# A nanobody against a PEGA domain: reading the interface

A proline stands at the centre of this binding site, the second of an adjacent pair in a loop that runs into a strand. It belongs to a PEGA domain-containing protein from Actinoplanes, and the binder is a nanobody. All structures here are predictions, and effects on binding are computed from them rather than measured.

Target: MTVIATLLVEGPPRSLAVLARAFTITVDGQVKGKVRAGRRLALALPPGAHSVQARDGVQAGPPLPVRLGPGLTTRIRVNRDGAGRPHLTETGPG

Starting nanobody: EVQLVESGGGLVQAGGSLRLSCVASGITLGGRFLAWYRQPPGNERDWVATIFRSYTYYADSVKGRFTVSRDNAKNTLYLQMNSLEPEDTATYYCWDYEDNIWGQGTLVTVSS

In silico complex, binder last:
């Protein structure tokens, strides 16, 4: 039986959200869901390397490579870069 | 020593095409996470396109006009640029995420 990995995608904190837009999350070229400020999207994915991209209704940001461990949770957060483009970063506990 | 070397830049008229090459040495590109960035004069580097395995990603400003690809036999990353516009003028860099290696850049100038 193959052990599944978890990718947890967190929206920006609600108190810091300038625009209340949903971010569409794509993993390996496939749309997997949406996340809004203050919300989370949990995805069950095969372990190994994946590419993750966030898009709002206007533009897509650069993808983020992630390596998911079997039975482990990897956390990433969606924010915006200085140009307002969706931006993903891997976060640690805390 | 790991190196990425871009080439193919030059002066081109608006509406024209160029193909940029990024030849790698010291590593095998394979299915690595590779990207093209560009730095317009007086501005910061800006993301253009990414290839990872068979997946490609494009900035909206270039989607439909630019194509990123890889030839593993030649250990070379490509950027095919069509329908060039003056705002595409920049130094173009290739980037290897895994070793965080950048090339030296190749200048593309698009005249109106």

Numbering runs sequentially along each chain, without an antibody scheme. The central proline is the target's Pro63, initially contacted by the binder's Phe33 in CDR1, Trp47 in the framework, and Thr50 and Tyr57 in CDR2. The binder's Asp46 and Asp60 form salt bridges with the target's Arg85 and Arg55, respectively.

Each trial mutates the best nanobody so far, called the parent, and is compared with it.

## CDR1 and CDR2 along the strands

The first trial puts valine in place of Phe33, asparagine in place of Thr50 and glycine in place of Tyr55, and predicted affinity decreases sharply. In the parent, Phe33 rests on the target's Pro63 and Pro65, Thr50 on its Pro63, and Tyr55 on its Asp28. The variant has no reliable pose. Removing two rings may cost too much packing, but no single mutation can be blamed.

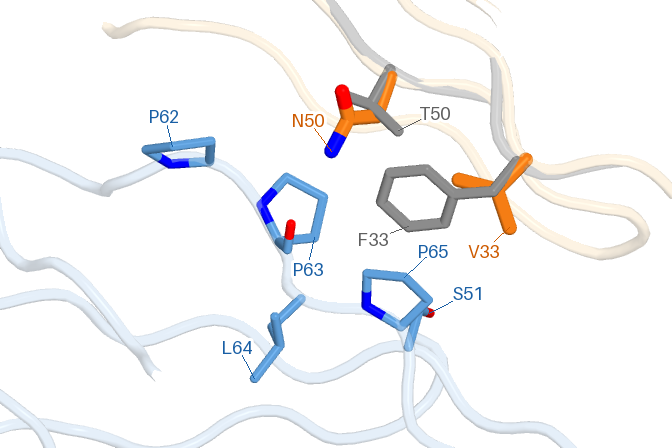
Valine in place of Phe33 and asparagine in place of Thr50, overlaid on the parent's pose near the target's Pro63 and Pro65, with old side chains gray, new ones orange and target residues blue. The close-ups each come from a single predicted structure, whose polar contacts are dashed; only those that persist from model to model count as bonds in the text.

Tyrosine in place of Phe52 is predicted to impair binding. The phenylalanine lies against the target's Ala49, His50 and Ser51, whereas tyrosine keeps only Ser51 and reaches Pro65. The added hydroxyl may shift the ring, and a new contact between the binder's Trp47 and the target's Arg85 does not compensate.

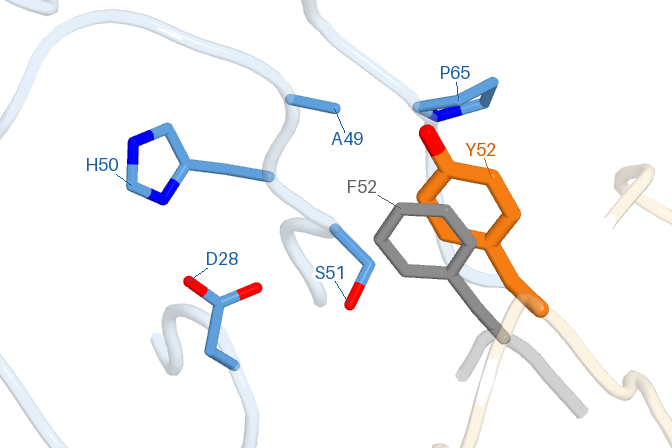
Tyrosine in place of Phe52, with the target's Ala49, His50, Ser51 and Pro65.

Isoleucine in place of Phe33 brings a large predicted loss. The model no longer settles on a binding position. Aromatic faces stack well against proline rings, and a branched aliphatic chain probably cannot cover the target's Pro63 and Pro65 in the same way.

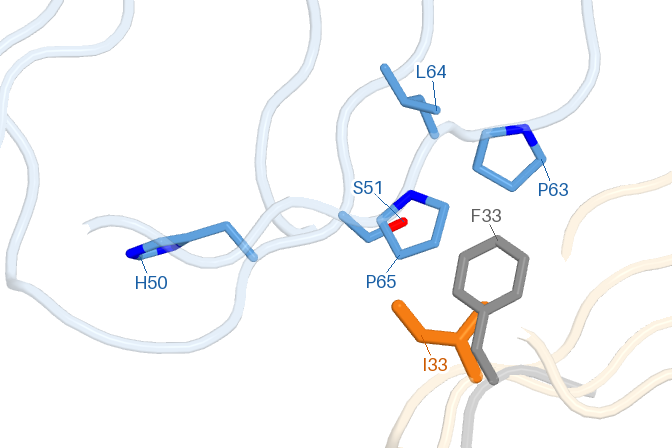
Isoleucine in place of Phe33, beside the target's Pro63, Leu64 and Pro65.

## CDR3 and the proline-rich stretch

With histidine in place of Tyr97, predicted affinity increases. Both side chains pack against the target's Pro65, so the contacts do not explain the gain, although the smaller ring may fit more comfortably. His97 is carried forward.

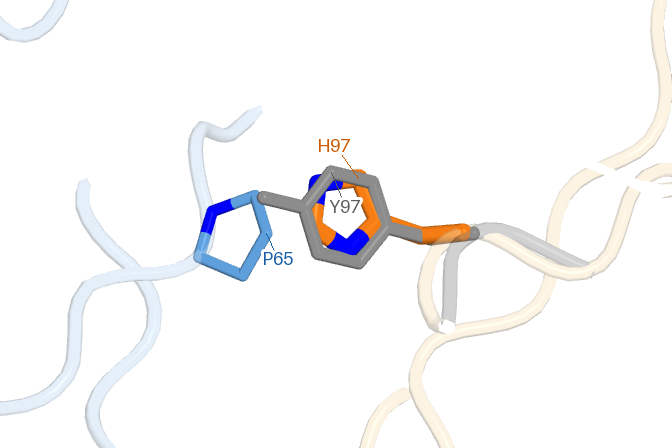
Histidine in place of Tyr97, beside the target's Pro65.

Arginine in place of Phe33 ranks far lower. The parent's ring now spans the target's Pro63, Leu64 and Pro65, while the variant cannot be placed with confidence. A flexible, charged side chain seems poorly suited to this nonpolar patch.

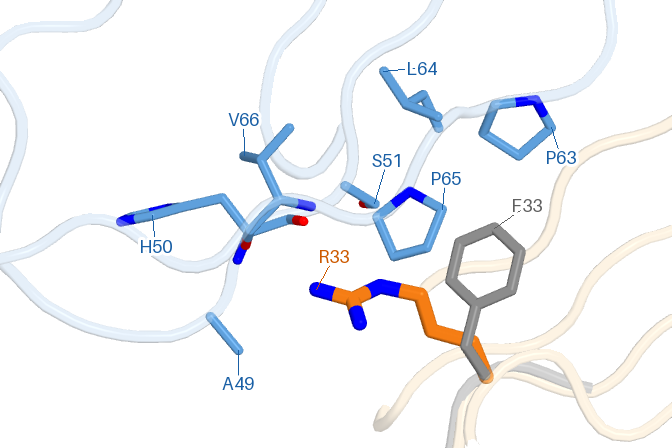
Arginine in place of Phe33, overlaid on the parent's pose by the target's Pro63, Leu64 and Pro65.

Predicted binding is weaker with asparagine in place of His97. Histidine sits against the target's Pro65, which asparagine only grazes. The amide keeps some polarity but apparently offers too little surface to stand in for a ring.

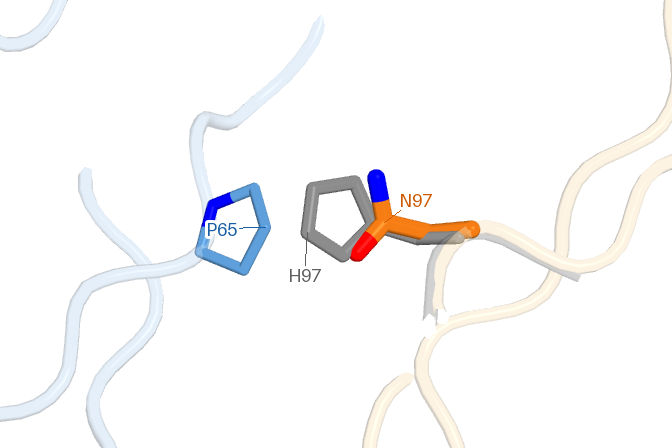
Asparagine in place of His97, near the target's Pro65.

## CDR2 and its neighbour in CDR1

Leucine in place of Tyr55 is predicted to improve binding. Both residues pack on the target's Asp28, leaving the reason unclear from contacts alone. An aromatic ring appears unnecessary here, and Leu55 joins His97 in the parent.

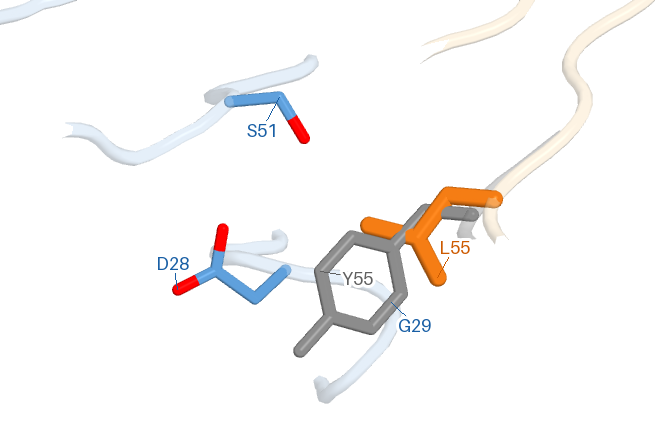
Leucine in place of Tyr55, with the target's Asp28, Gly29 and Ser51.

Asparagine in place of Phe52 causes a steep fall in predicted affinity. No dependable pose remains. In this parent, the ring's cover of the target's Ala49, His50 and Ser51 seems to be more than a small polar side chain can supply.

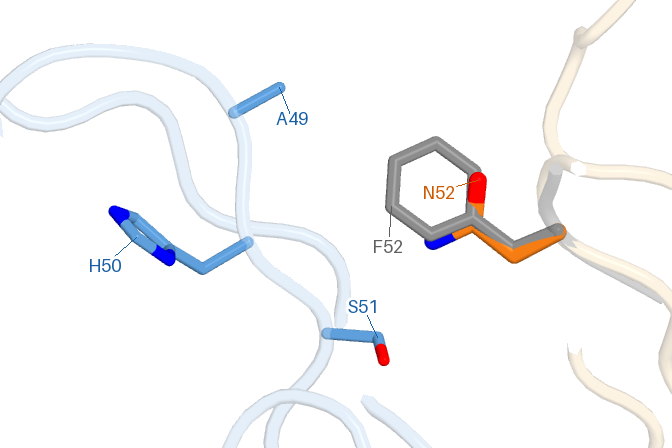
Asparagine in place of Phe52, overlaid on the parent's pose by the target's Ala49, His50 and Ser51.

The next trial combines tryptophan in place of Phe33, methionine in place of Leu55 and phenylalanine in place of Tyr57, and it ranks far lower. The mutations alter the packing on the target's prolines and Asp28, and remove the hydroxyl that hydrogen-bonds to its Ser51. With the pose uncertain, their effects cannot be separated.

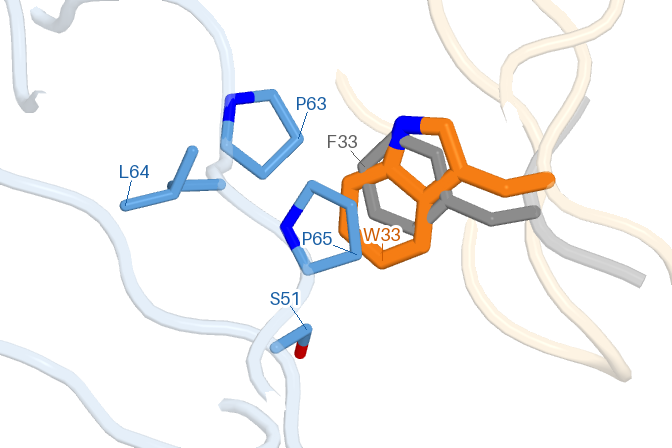
Tryptophan in place of Phe33, one of the trial's mutations, with the target's Ser51, Pro63, Leu64 and Pro65.

On its own, tryptophan in place of Phe33 gives a large predicted loss. The indole keeps the target's Pro63, Leu64 and Pro65 and extends to Ser51. However, the binder's Phe52 loses the target's His50 and Ser51, and the binder's Asp60 leaves the target's Gln59. The two binder rings may be competing for room.

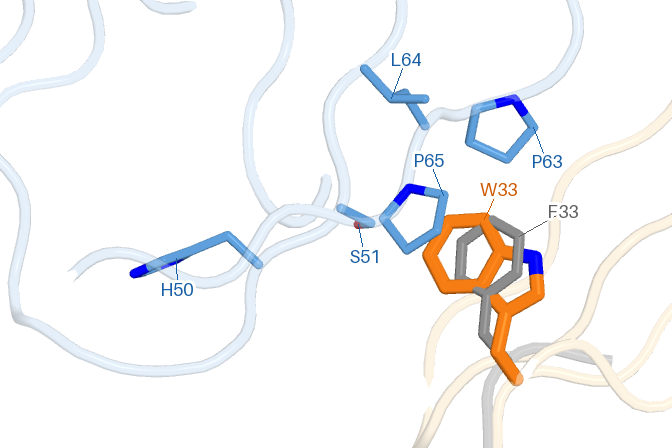
Tryptophan in place of Phe33, with the target's His50, Ser51, Pro63 and Pro65.

Predicted binding is much weaker with tryptophan in place of Tyr57. The new ring still touches the target's Ser51 and Pro63, but loses the Ser51 hydrogen bond and the packing on Gln53. The binder's Asp60 also loses its salt bridge to the target's Arg55 and its contacts with Gln59 and the Ala60 backbone. The extra bulk probably pushes that part of the interface apart.

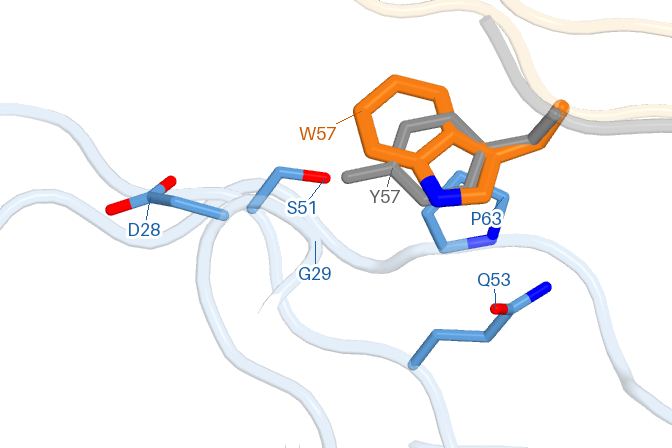
Tryptophan in place of Tyr57, beside the target's Ser51, Gln53 and Pro63.

Phenylalanine in place of Tyr57 lowers predicted affinity, though less severely. Packing on the target's Ser51, Gln53 and Pro63 survives, and only the hydrogen bond to Ser51 disappears. That bond therefore seems useful in this parent.

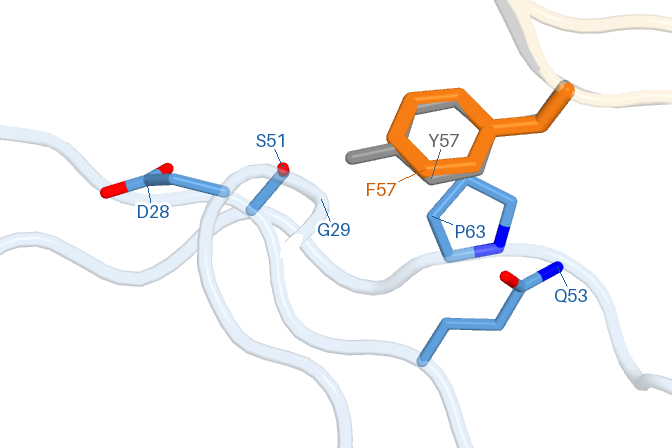
Phenylalanine in place of Tyr57, beside the target's Ser51, Gln53 and Pro63.

Together, leucine in place of Phe52, arginine in place of Leu55 and isoleucine in place of Tyr57 are predicted to impair binding greatly. Arginine could in principle pair with the target's Asp28, but there is no trustworthy pose to show it. Losing both rings from around the target's Ser51 is a plausible, unisolated cause.

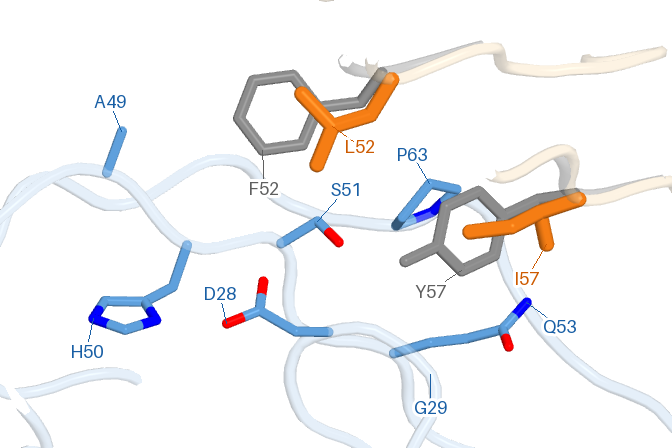
Isoleucine in place of Tyr57 and leucine in place of Phe52, overlaid on the parent's pose near the target's His50, Ser51, Gln53 and Pro63.

Methionine in place of Leu55 ranks lower. It packs on the target's Asp28 just as leucine does, so the contacts offer no explanation. Its more flexible chain may cost more to hold still.

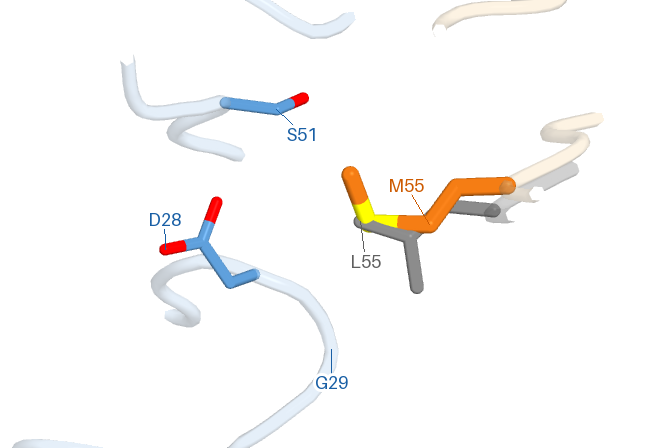
Methionine in place of Leu55, with the target's Asp28, Gly29 and Ser51.

A large predicted loss follows leucine in place of Thr50, lysine in place of Arg53 and glutamine in place of Tyr57. In the parent, Thr50 and Tyr57 both touch the target's Pro63, and Arg53 hydrogen-bonds to the backbone of its Ala49. The variant finds no convincing pose, and any of these disturbances could be responsible.

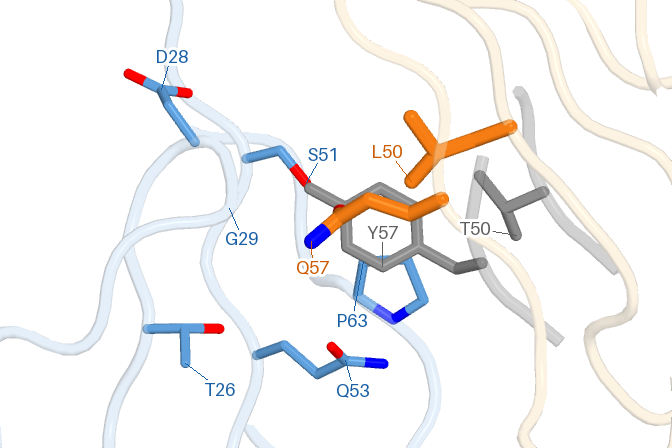
Glutamine in place of Tyr57 and leucine in place of Thr50, with the target's Ser51, Gln53 and Pro63.

With tryptophan in place of Phe33, asparagine in place of Phe52 and phenylalanine in place of Tyr57, predicted affinity increases, although each mutation alone lowers it. Trp33 covers the target's Ser51, Pro63 and Pro65, Phe57 keeps Gln53 and Pro63, and Asn52 makes no lasting contact. Shrinking residue 52 may free space for the indole, which takes over at Ser51.

The interface also shifts. The binder's Arg53, Leu55 and Asp60 let go of the target's Ala49, Asp28 and Gln59, respectively. The binder's Glu44 gains the target's Gly82 and Ala83, while the binder's Asp46 comes near the like-charged target Asp81. The credit belongs to the combination, and all three mutations are carried forward.

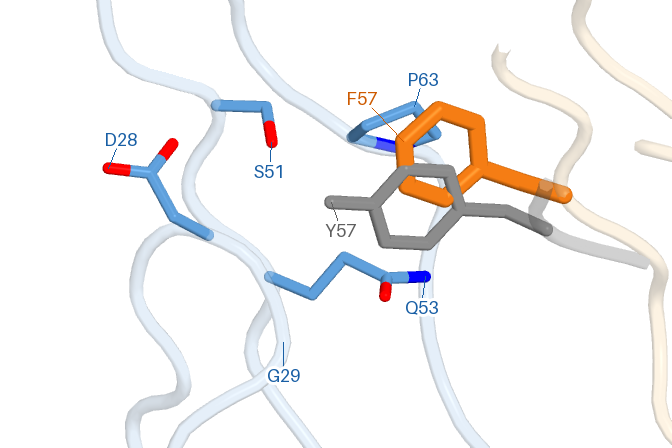
Phenylalanine in place of Tyr57, one of the trial's mutations, with the target's Ser51, Gln53 and Pro63.

## The edges of the interface

In this new parent, methionine in place of Leu55 leaves predicted binding about the same. Leucine now has no stable target contact, and methionine merely brushes the target's Asp28, Gly29 and Ser51, while the binder's Trp33 picks up the target's Leu64. Leu55 stays. This variant differs from the earlier, far lower-ranking Trp33, Met55 and Phe57 combination only in having Asn52, which supports the idea of crowding by Phe52.

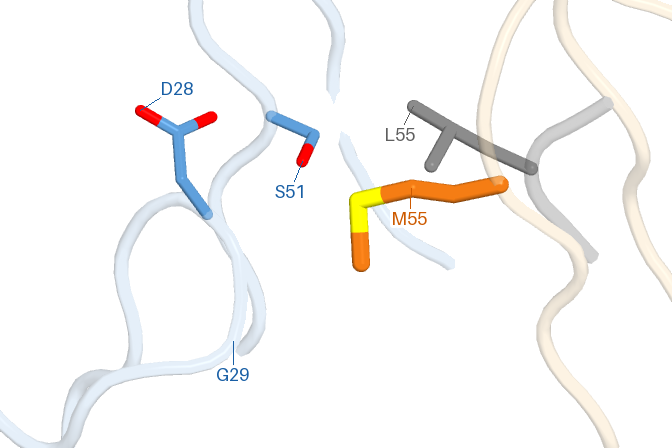
Methionine in place of Leu55, near the target's Asp28, Gly29 and Ser51.

Isoleucine in place of His97 sharply decreases predicted affinity. Histidine packs on the target's Pro65, whereas the variant has no secure pose. As with asparagine, the result suggests that a flat ring suits this proline better.

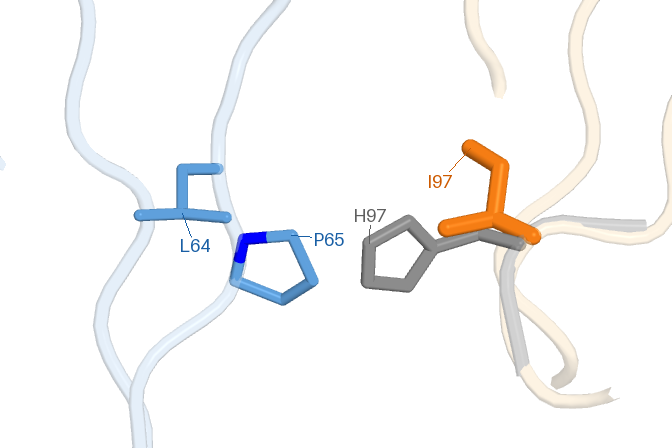
Isoleucine in place of His97, overlaid on the parent's pose by the target's Leu64 and Pro65.

## The whole interface

The best design carries Trp33, Asn52, Leu55, Phe57 and His97. It ranks far higher than the start, and its interface is predicted with confidence.

Final nanobody: EVQLVESGGGLVQAGGSLRLSCVASGITLGGRWLAWYRQPPGNERDWVATINRSLTFYADSVKGRFTVSRDNAKNTLYLQMNSLEPEDTATYYCWDHEDNIWGQGTLVTVSS

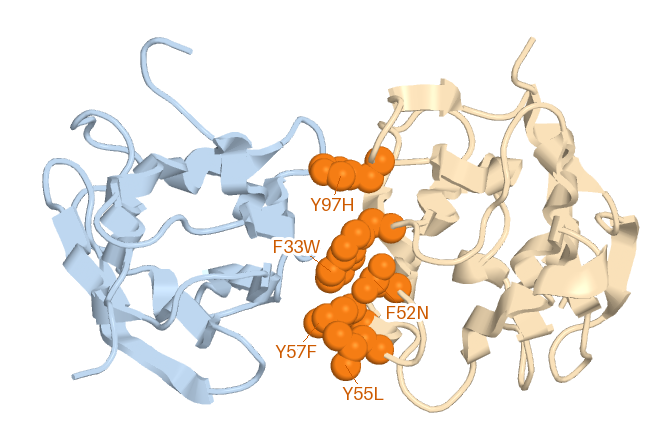
The final complex, with the target pale blue, the binder pale orange and side chains that differ from the start as orange spheres.

The predictions favor aromatic cover for the target's Pro63 and Pro65. Binder position 33 does best with a ring spanning both, and position 97 with a compact histidine against Pro65. Position 57 suits a six-membered ring against the target's Gln53 and Pro63. The binder's Trp47 and Thr50 complete the packing on Pro63, and its Asp46 and Asp60 pair with the target's Arg85 and Arg55, though none of these four is tested alone.

Around the target's Ser51, side chains are best chosen together. The predictions accept Phe33 with Phe52 and Tyr57, and prefer Trp33 with Asn52 and Phe57. Leucine serves at position 55, which seems to matter less once it leaves the target. The predictions disfavor isoleucine or arginine at 33, asparagine or isoleucine at 97, tryptophan at 57, and Trp33 alongside Phe52.